# Changing a minibinder on the surface of a Nudix hydrolase domain

The surface this minibinder covers has an acidic patch, a loop rich in nonpolar and aromatic side chains, and several arginines nearby. It belongs to a Nudix hydrolase domain-containing protein from Flavobacteriia, and the binder meets it mainly through its first and third helices. All structures and binding effects described here are computed predictions, not measurements.

Target sequence: MKKIYRQAVMAVILNPDKKFLIGYSPRDKSYKFPQGGLEKGEDTISCIKRELKEELDYHLEERDILNVYQEKIAYPFPPDVHPVFIGQQLKIVKIRYNPKSNIIPQDDEFSVLHWISPEEMNQYNFEYREKAYHRALEICELI

Starting binder: DPLAVALSIALIAVVKQVRRRHRGLSEEAQYQLFREEARPSLAEFERAGGSFTAGEEDRFLFKTFEFVLHQ

Predicted structure:
Amino acid sequence: MKKIYRQAVMAVILNPDKKFLIGYSPRDKSYKFPQGGLEKGEDTISCIKRELKEELDYHLEERDILNVYQEKIAYPFPPDVHPVFIGQQLKIVKIRYNPKSNIIPQDDEFSVLHWISPEEMNQYNFEYREKAYHRALEICELI
Amino acid sequence: DPLAVALSIALIAVVKQVRRRHRGLSEEAQYQLFREEARPSLAEFERAGGSFTAGEEDRFLFKTFEFVLHQ
């Protein structure tokens, strides 16, 4: 079978202190930004709304979208993860945190959430996603 | 292969739904339910002209289930 990069979206959710949200994934044994793959019929906005609701019970209002960046990031998966997908390409959505929304980690996605600054990135293990996430922060002008 | 990509996207959504509906079941039990709930997506794949070689379907389903668990 032909192998490709999965098309996905990720959220950079910023609070007033200019910290962004990450979560620990027990299944991945690493930290991640909120993210997920496009489903049938979705565009970038519909996908990120669905993913934030699924992962965090977070209701994203479109007025809180600060930017959807043209440049994607990408990372390869470890070997033999999926018969079709060999990595992910992710569009980056920069979001202003709405404190009126829920932010509740879902059992299977995140066990704990942190608001971190860019300087704190080296305190968290992102595994094979780390280089791509640093590039995402550059694209978002946070470093 | 567009058919394999579309099947993968559909099956990932099915795994997520099964796991959400059946949080209290073991991963093995969730996998067996996923195999049952995957049947319509597999039928669509075949109807559209997709096919698997011997053993490839079972591996495809298993790897897709594991993918969701670890991604």

Each candidate is made from and compared with the reference, the best design so far. Changes are always in the binder.

## Isoleucine 9 to glutamine, alanine 13 to leucine, phenylalanine 67 to histidine

Ile9 rests against target Glu39, which Ala13 grazes, while Phe67 nestles among target Arg6, Phe77, Val81 and His82. The candidate ranks far worse. Leu13 takes over at Glu39, but His67 keeps only Phe77 and Val81. A smaller, more polar ring probably fills this site less well.

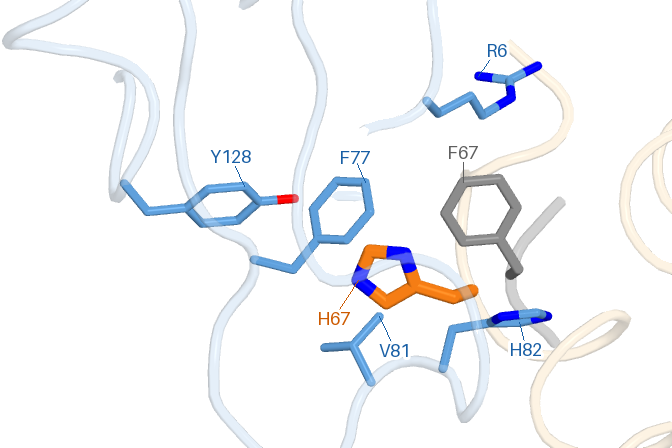
Phenylalanine 67 to histidine near target Arg6, Phe77, Val81 and His82, with old side chains gray, new ones orange and target residues blue. Throughout, dashed lines are the polar contacts of just the one model drawn; only those that persist from model to model count as bonds in the text.

## Arginine 59 to histidine, lysine 63 to methionine, histidine 70 to aspartate

Arg59 and Lys63 form salt bridges with target Asp80, and Lys63 also hydrogen-bonds to its backbone. His70 skims target Arg27 and Asp28. These changes are computed to be unfavorable. Met63 lies against target Val81 and Pro83, but both bridges and the hydrogen bond disappear, a likely cost.

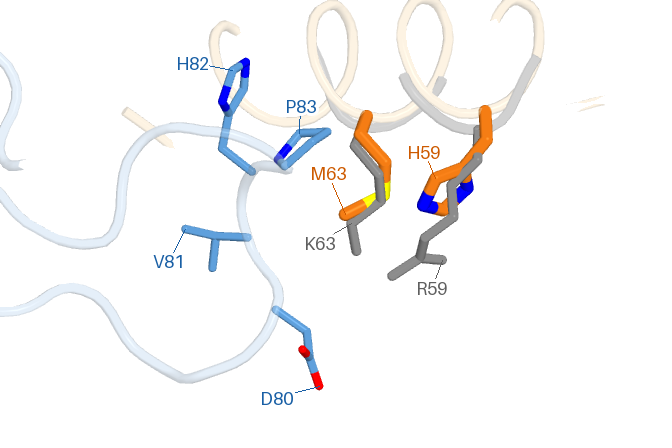
Lysine 63 to methionine and arginine 59 to histidine beside target Asp80 and Pro83.

## Alanine 13 to leucine, lysine 16 to arginine, arginine 20 to lysine

Ala13 grazes target Glu39, Lys16 bridges target Glu51 and Glu54, and Arg20 also bridges Glu54. Although charge is conserved, the result ranks much worse. Arg16 adds a bridge to Glu39, but Lys20 hardly reaches Glu54 and binder Ile9 leaves Glu39. Side-chain shape may matter alongside charge.

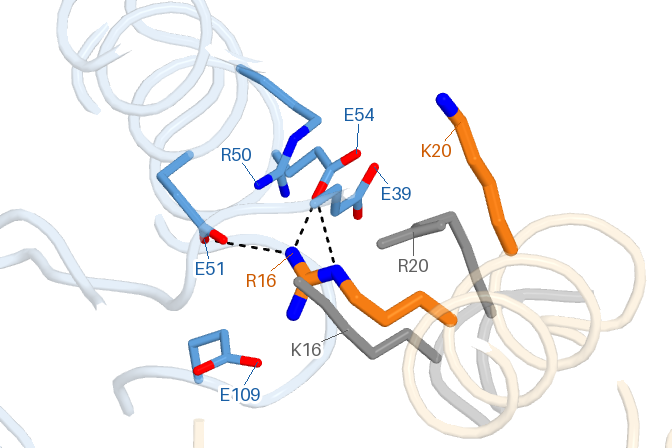
Lysine 16 to arginine and arginine 20 to lysine near target Glu39, Glu51 and Glu54.

## Proline 2 to glutamate, alanine 4 to leucine, arginine 59 to glutamate

Pro2 has no stable partner, Ala4 brushes target Val84, and Arg59 pairs with target Asp80. The ranking is essentially unchanged, and the reference stays. Glu59 loses the bridge, which suggests it is dispensable and that Lys63 mattered more in the earlier loss.

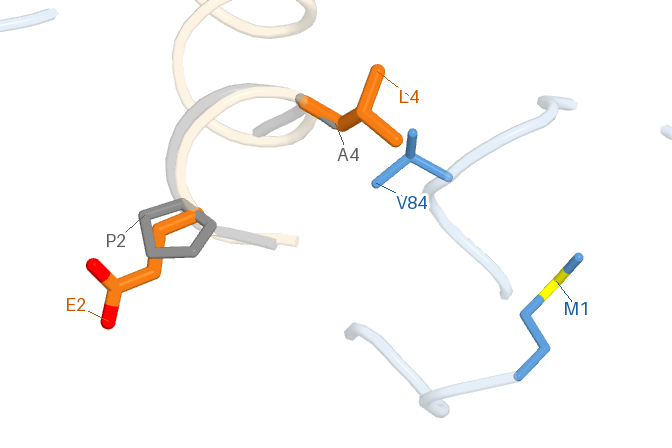
Alanine 4 to leucine and proline 2 to glutamate, with target Met1 and Val84.

## Valine 5 to methionine, arginine 19 to glutamate, threonine 64 to asparagine, glutamine 71 to tyrosine

On the target, Val5 touches Ile4, Arg19 pairs with Asp108, Thr64 hydrogen-bonds to His82, and Gln71 bonds to Lys32, Tyr128 and Arg129. This set is computed to be strongly unfavorable. No reliable pose emerges, though repulsion between Glu19 and Asp108 is one possible cause.

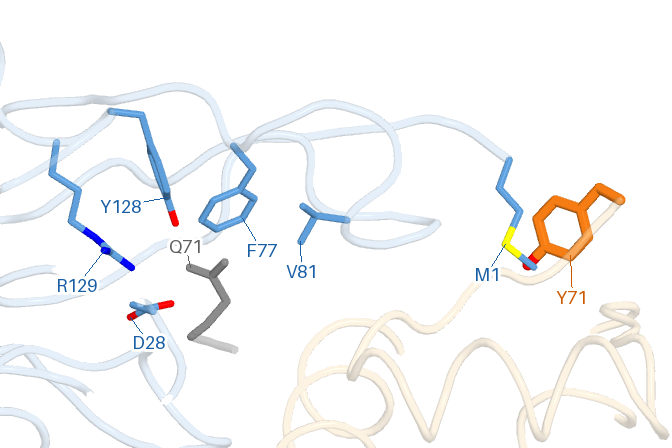
Glutamine 71 to tyrosine, overlaid on the reference pose near target Tyr128 and Arg129.

## Valine 5 to arginine, isoleucine 12 to tyrosine, lysine 16 to asparagine, glutamate 56 to tyrosine

Val5 and Ile12 contact target Ile4 and Phe85 respectively, Lys16 bridges target Glu51 and Glu54, and Glu56 has no partner. The candidate falls far below the reference. Its placement is uncertain, but neutral Asn16 could not replace those salt bridges.

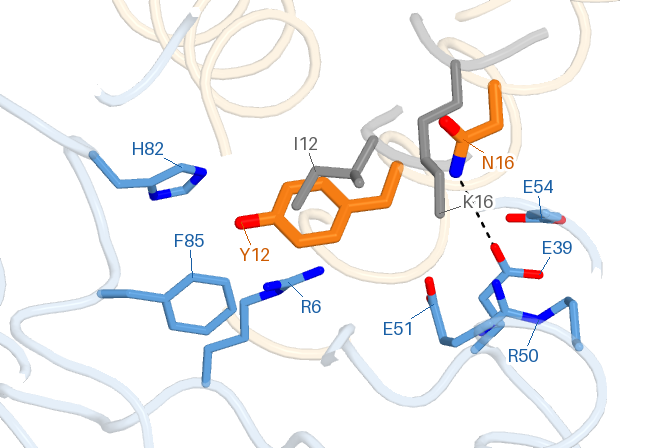
Isoleucine 12 to tyrosine and lysine 16 to asparagine near target Phe85, Glu51 and Glu54.

## Alanine 4 to leucine, glutamine 17 to arginine, alanine 54 to proline, threonine 64 to asparagine

Ala4 brushes target Val84, Gln17 and Ala54 make no steady contact, and Thr64 hydrogen-bonds to target His82. This candidate ranks better and becomes the reference, carrying all four changes forward.

Asn64 keeps the hydrogen bond and also presses against His82, so its amide may suit that ring. Elsewhere, binder Val5, Ala13 and Arg23 settle against target Phe85, Glu39 and Asp107 respectively, while Ile12 loosens and Arg59 loses its bridge. No single change can take the credit.

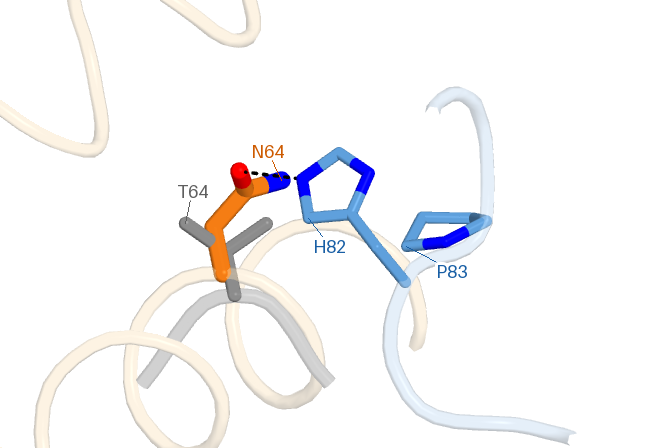
Threonine 64 to asparagine beside target His82 and Pro83.

## Arginine 19 to aspartate, arginine 23 to tyrosine, phenylalanine 60 to glutamate, leucine 69 to methionine

Arg19 and Arg23 pair with target Asp108 and Asp107, Phe60 covers target Pro83 and Val84, and Leu69's backbone bonds to target Arg27. The computed effect is very unfavorable, leaving no dependable pose. Acids facing an aspartate and a nonpolar patch are plausible liabilities.

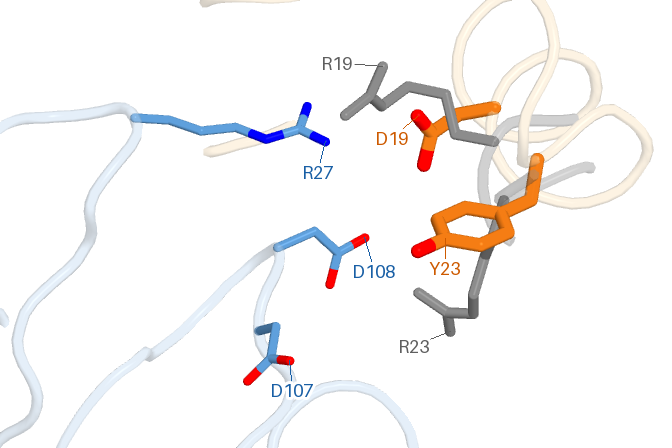
Arginine 19 to aspartate and arginine 23 to tyrosine near target Arg27, Asp107 and Asp108.

## Serine 8 to aspartate, lysine 16 to arginine, glutamate 44 to arginine

Ser8 touches target Phe85, Lys16 bridges target Glu51 and Glu54, and Glu44 pairs with target Lys40. Together the changes rank far worse. Arg16 additionally reaches target Glu55, but Arg44 loses Lys40, and Asp8 sits against target His82, Val84 and Phe85, where shielding a charge from water is probably costly.

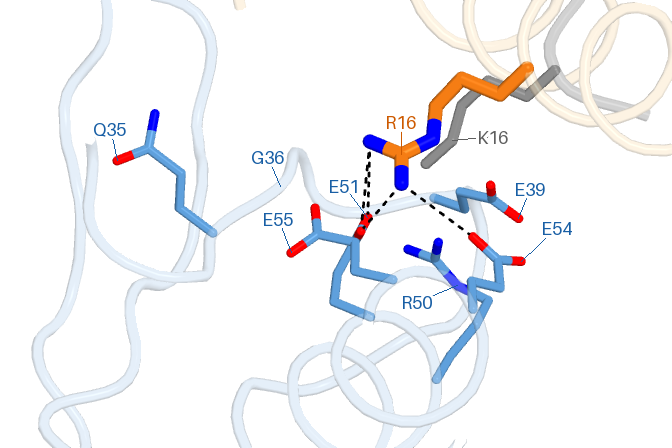
Lysine 16 to arginine among target Arg50, Glu51, Glu54 and Glu55.

## Phenylalanine 67 to isoleucine, leucine 69 to lysine, glutamine 71 to aspartate

Phe67 occupies its site by target Phe77, Leu69's backbone bonds to target Arg27, and Gln71 contacts target Val81 and Tyr128. The candidate ranks worse. Asp71 gains a bridge to target Arg6, but Ile67 loses Arg6 and Val81. As with histidine, the replacement seems to cover less than phenylalanine.

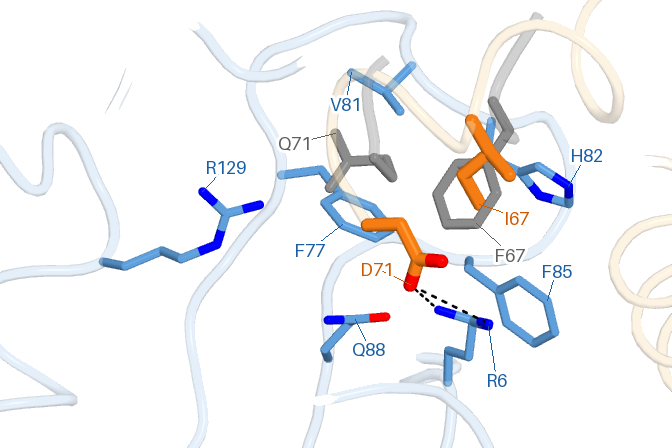
Glutamine 71 to aspartate and phenylalanine 67 to isoleucine near target Arg6, Phe77 and Val81.

## Aspartate 1 to valine, valine 5 to tryptophan, lysine 16 to glutamine, glutamate 44 to glutamine

On the target, Asp1 skims Ile4, Val5 meets Ile4 and Phe85, Lys16 pairs with Glu51 and Glu54, and Glu44 with Lys40. These changes are computed to be highly unfavorable, and the binder cannot be placed confidently. Lost charge pairs or crowding by Trp5 could be responsible.

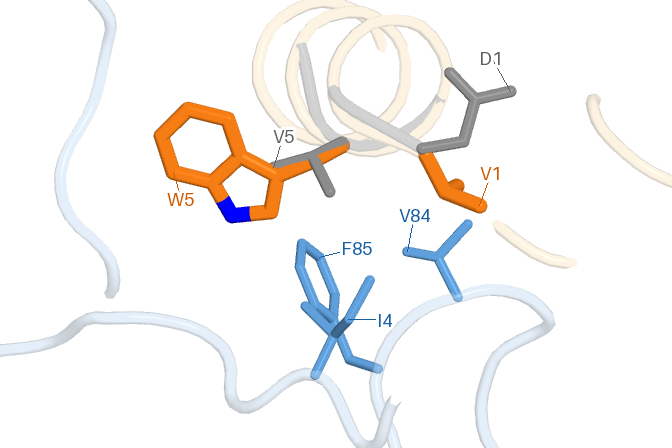
Valine 5 to tryptophan and aspartate 1 to valine, overlaid on the reference pose by target Ile4 and Phe85.

## Aspartate 1 to glutamate, serine 8 to glycine, arginine 23 to glutamate

Asp1 skims target Ile4, Ser8 touches target Phe85, and Arg23 bridges target Asp107. The ranking is far worse, without a trustworthy pose. Glu23 would face two target aspartates, and glycine may destabilize the first helix.

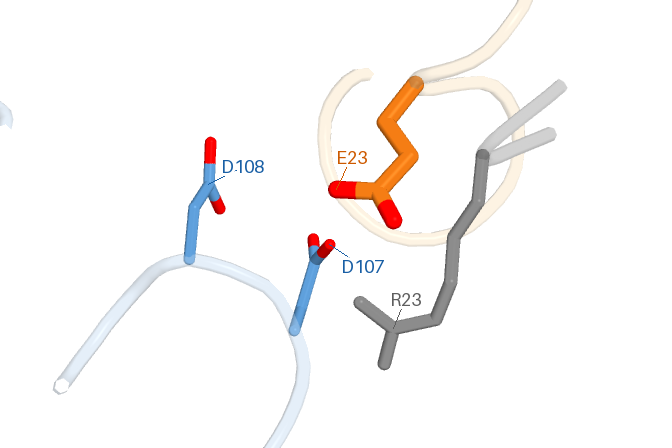
Arginine 23 to glutamate, overlaid on the reference pose near target Asp107 and Asp108.

## Alanine 13 to isoleucine, glutamate 44 to phenylalanine, phenylalanine 60 to glutamine

Ala13 contacts target Glu39, Glu44 bridges target Lys40, and Phe60 covers target Pro83 and Val84. This combination ranks much worse. Ile13 keeps Glu39, but Phe44 and Gln60 lose their partners. The binder shifts and its Lys16 trades target Glu51 for Glu39, suggesting that the lost contacts help position it.

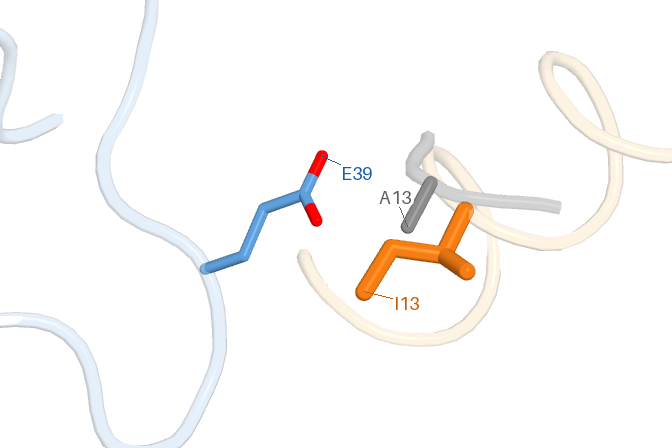
Alanine 13 to isoleucine beside target Glu39.

## Serine 8 to threonine, isoleucine 12 to tyrosine, asparagine 64 to phenylalanine, leucine 69 to glutamine

On the target, Ser8 touches Phe85, Ile12 grazes Arg6, His82 and Phe85, Asn64 bonds to His82, and Leu69's backbone bonds to Arg27. The outcome is computed to be strongly unfavorable. Tyr12 fits closely against all three neighbors and hydrogen-bonds to His82, while Phe64 cannot keep its predecessor's bond. The added bulk may displace the binder, since its Glu44 bridge also disappears.

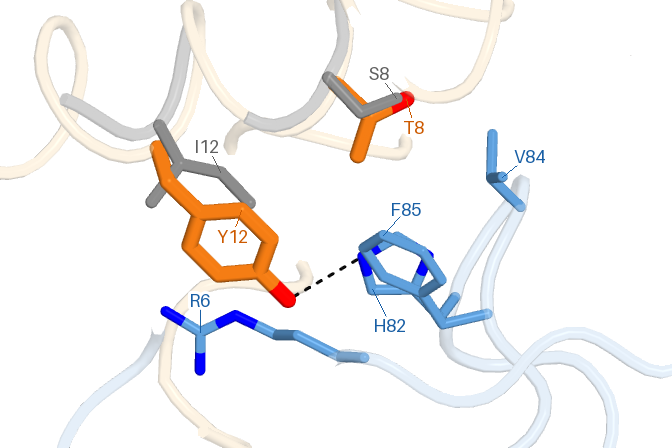
Isoleucine 12 to tyrosine and serine 8 to threonine near target Arg6, His82 and Phe85.

## Arginine 23 to alanine, lysine 63 to tyrosine, leucine 69 to tyrosine

Arg23 bridges target Asp107, Lys63 touches target Pro83 and bonds to Asp80's backbone, and Leu69 bonds to target Arg27. The candidate ranks far worse. Both tyrosines find surface to lean on, but all three polar links vanish, which likely outweighs that packing.

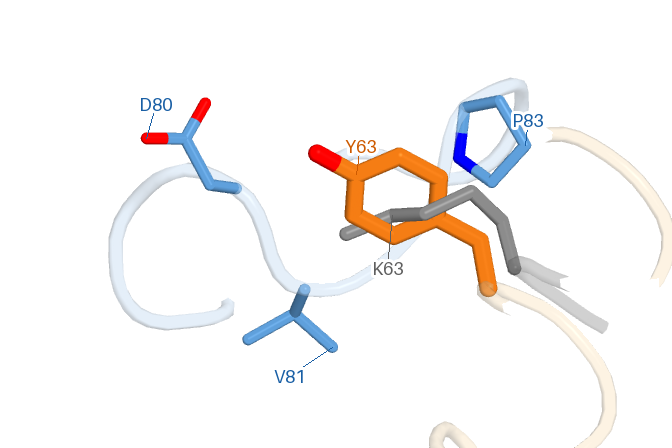
Lysine 63 to tyrosine near target Asp80, Val81 and Pro83.

## Proline 2 to alanine, valine 15 to alanine, arginine 19 to isoleucine

Pro2 and Val15 lack steady partners, while Arg19 bridges target Asp108 but lies near the like-charged target Arg27. The changes are computed to be favorable, and all three pass into the new reference.

Ile19 only brushes Arg27, and binder Arg59 regains target Asp80. Relief of repulsion may help: a neutral residue conflicts with neither Arg27 nor Asp108, whereas the acids tried here would oppose Asp108. The alanines could also contribute.

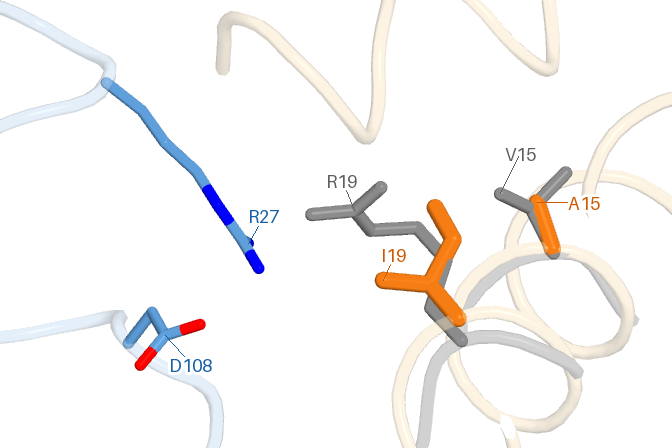
Arginine 19 to isoleucine and valine 15 to alanine near target Arg27 and Asp108.

## Isoleucine 9 to lysine, alanine 13 to isoleucine, arginine 20 to tyrosine, glutamate 44 to leucine

Ile9 and Ala13 contact target Glu39, Arg20 bridges target Glu54 and Asp107, and Glu44 pairs with target Lys40. This candidate ranks much worse. Lys9 does not pair with Glu39, Tyr20 merely leans on Asp107, and Leu44 has no partner. The missing salt bridges are a likely reason.

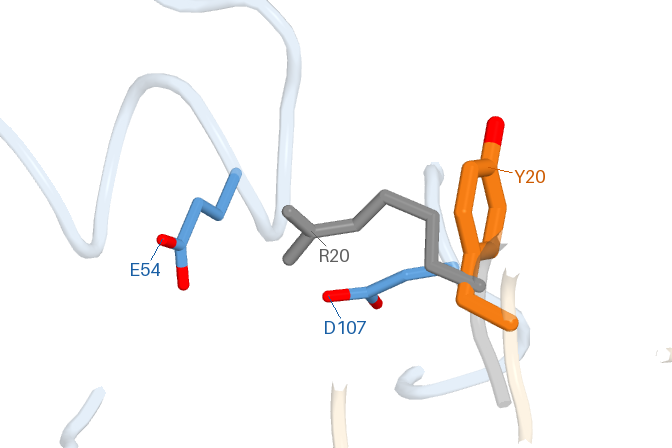
Arginine 20 to tyrosine by target Glu54 and Asp107.

## What this target wants from a binder

The best design combines Ala2, Leu4, Ala15, Arg17, Ile19, Pro54 and Asn64. It ranks better than the start, and its interface is predicted with confidence.

Final binder: DALLVALSIALIAVAKRVIRRHRGLSEEAQYQLFREEARPSLAEFERAGGSFTPGEEDRFLFKNFEFVLHQ

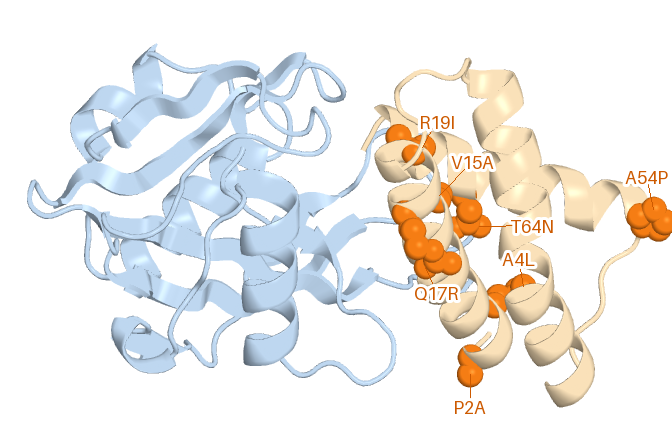
The final complex, with the target pale blue, the binder pale orange and changed side chains as orange spheres.

Because changes came in groups, preferences at single positions are inferences. At the acidic patch, the predictions favor binder Lys16 against target Glu51 and Glu54, Arg20 against Glu54 and Asp107, and Arg23 against Asp107 and Asp108. Neutral Ile19 suits the mixed charges nearby, and Glu44 complements target Lys40.

Along the target loop, they favor aromatic Phe60 over Pro83 and Val84, Phe67 among Arg6, Phe77, Val81 and His82, Lys63 at Asp80, and a compact hydrogen-bonding side chain such as Asn64 at His82. Binder Val5 and Ser8 fit against target Phe85, and Ile9 and Ala13 against target Glu39.

The predictions argue against acids at binder positions 8, 19, 23 and 60, larger residues at 5, 12 and 13, and even the conservative arginine at 16. Extra contacts repeatedly fail to compensate when existing salt bridges, hydrogen bonds or aromatic packing are lost.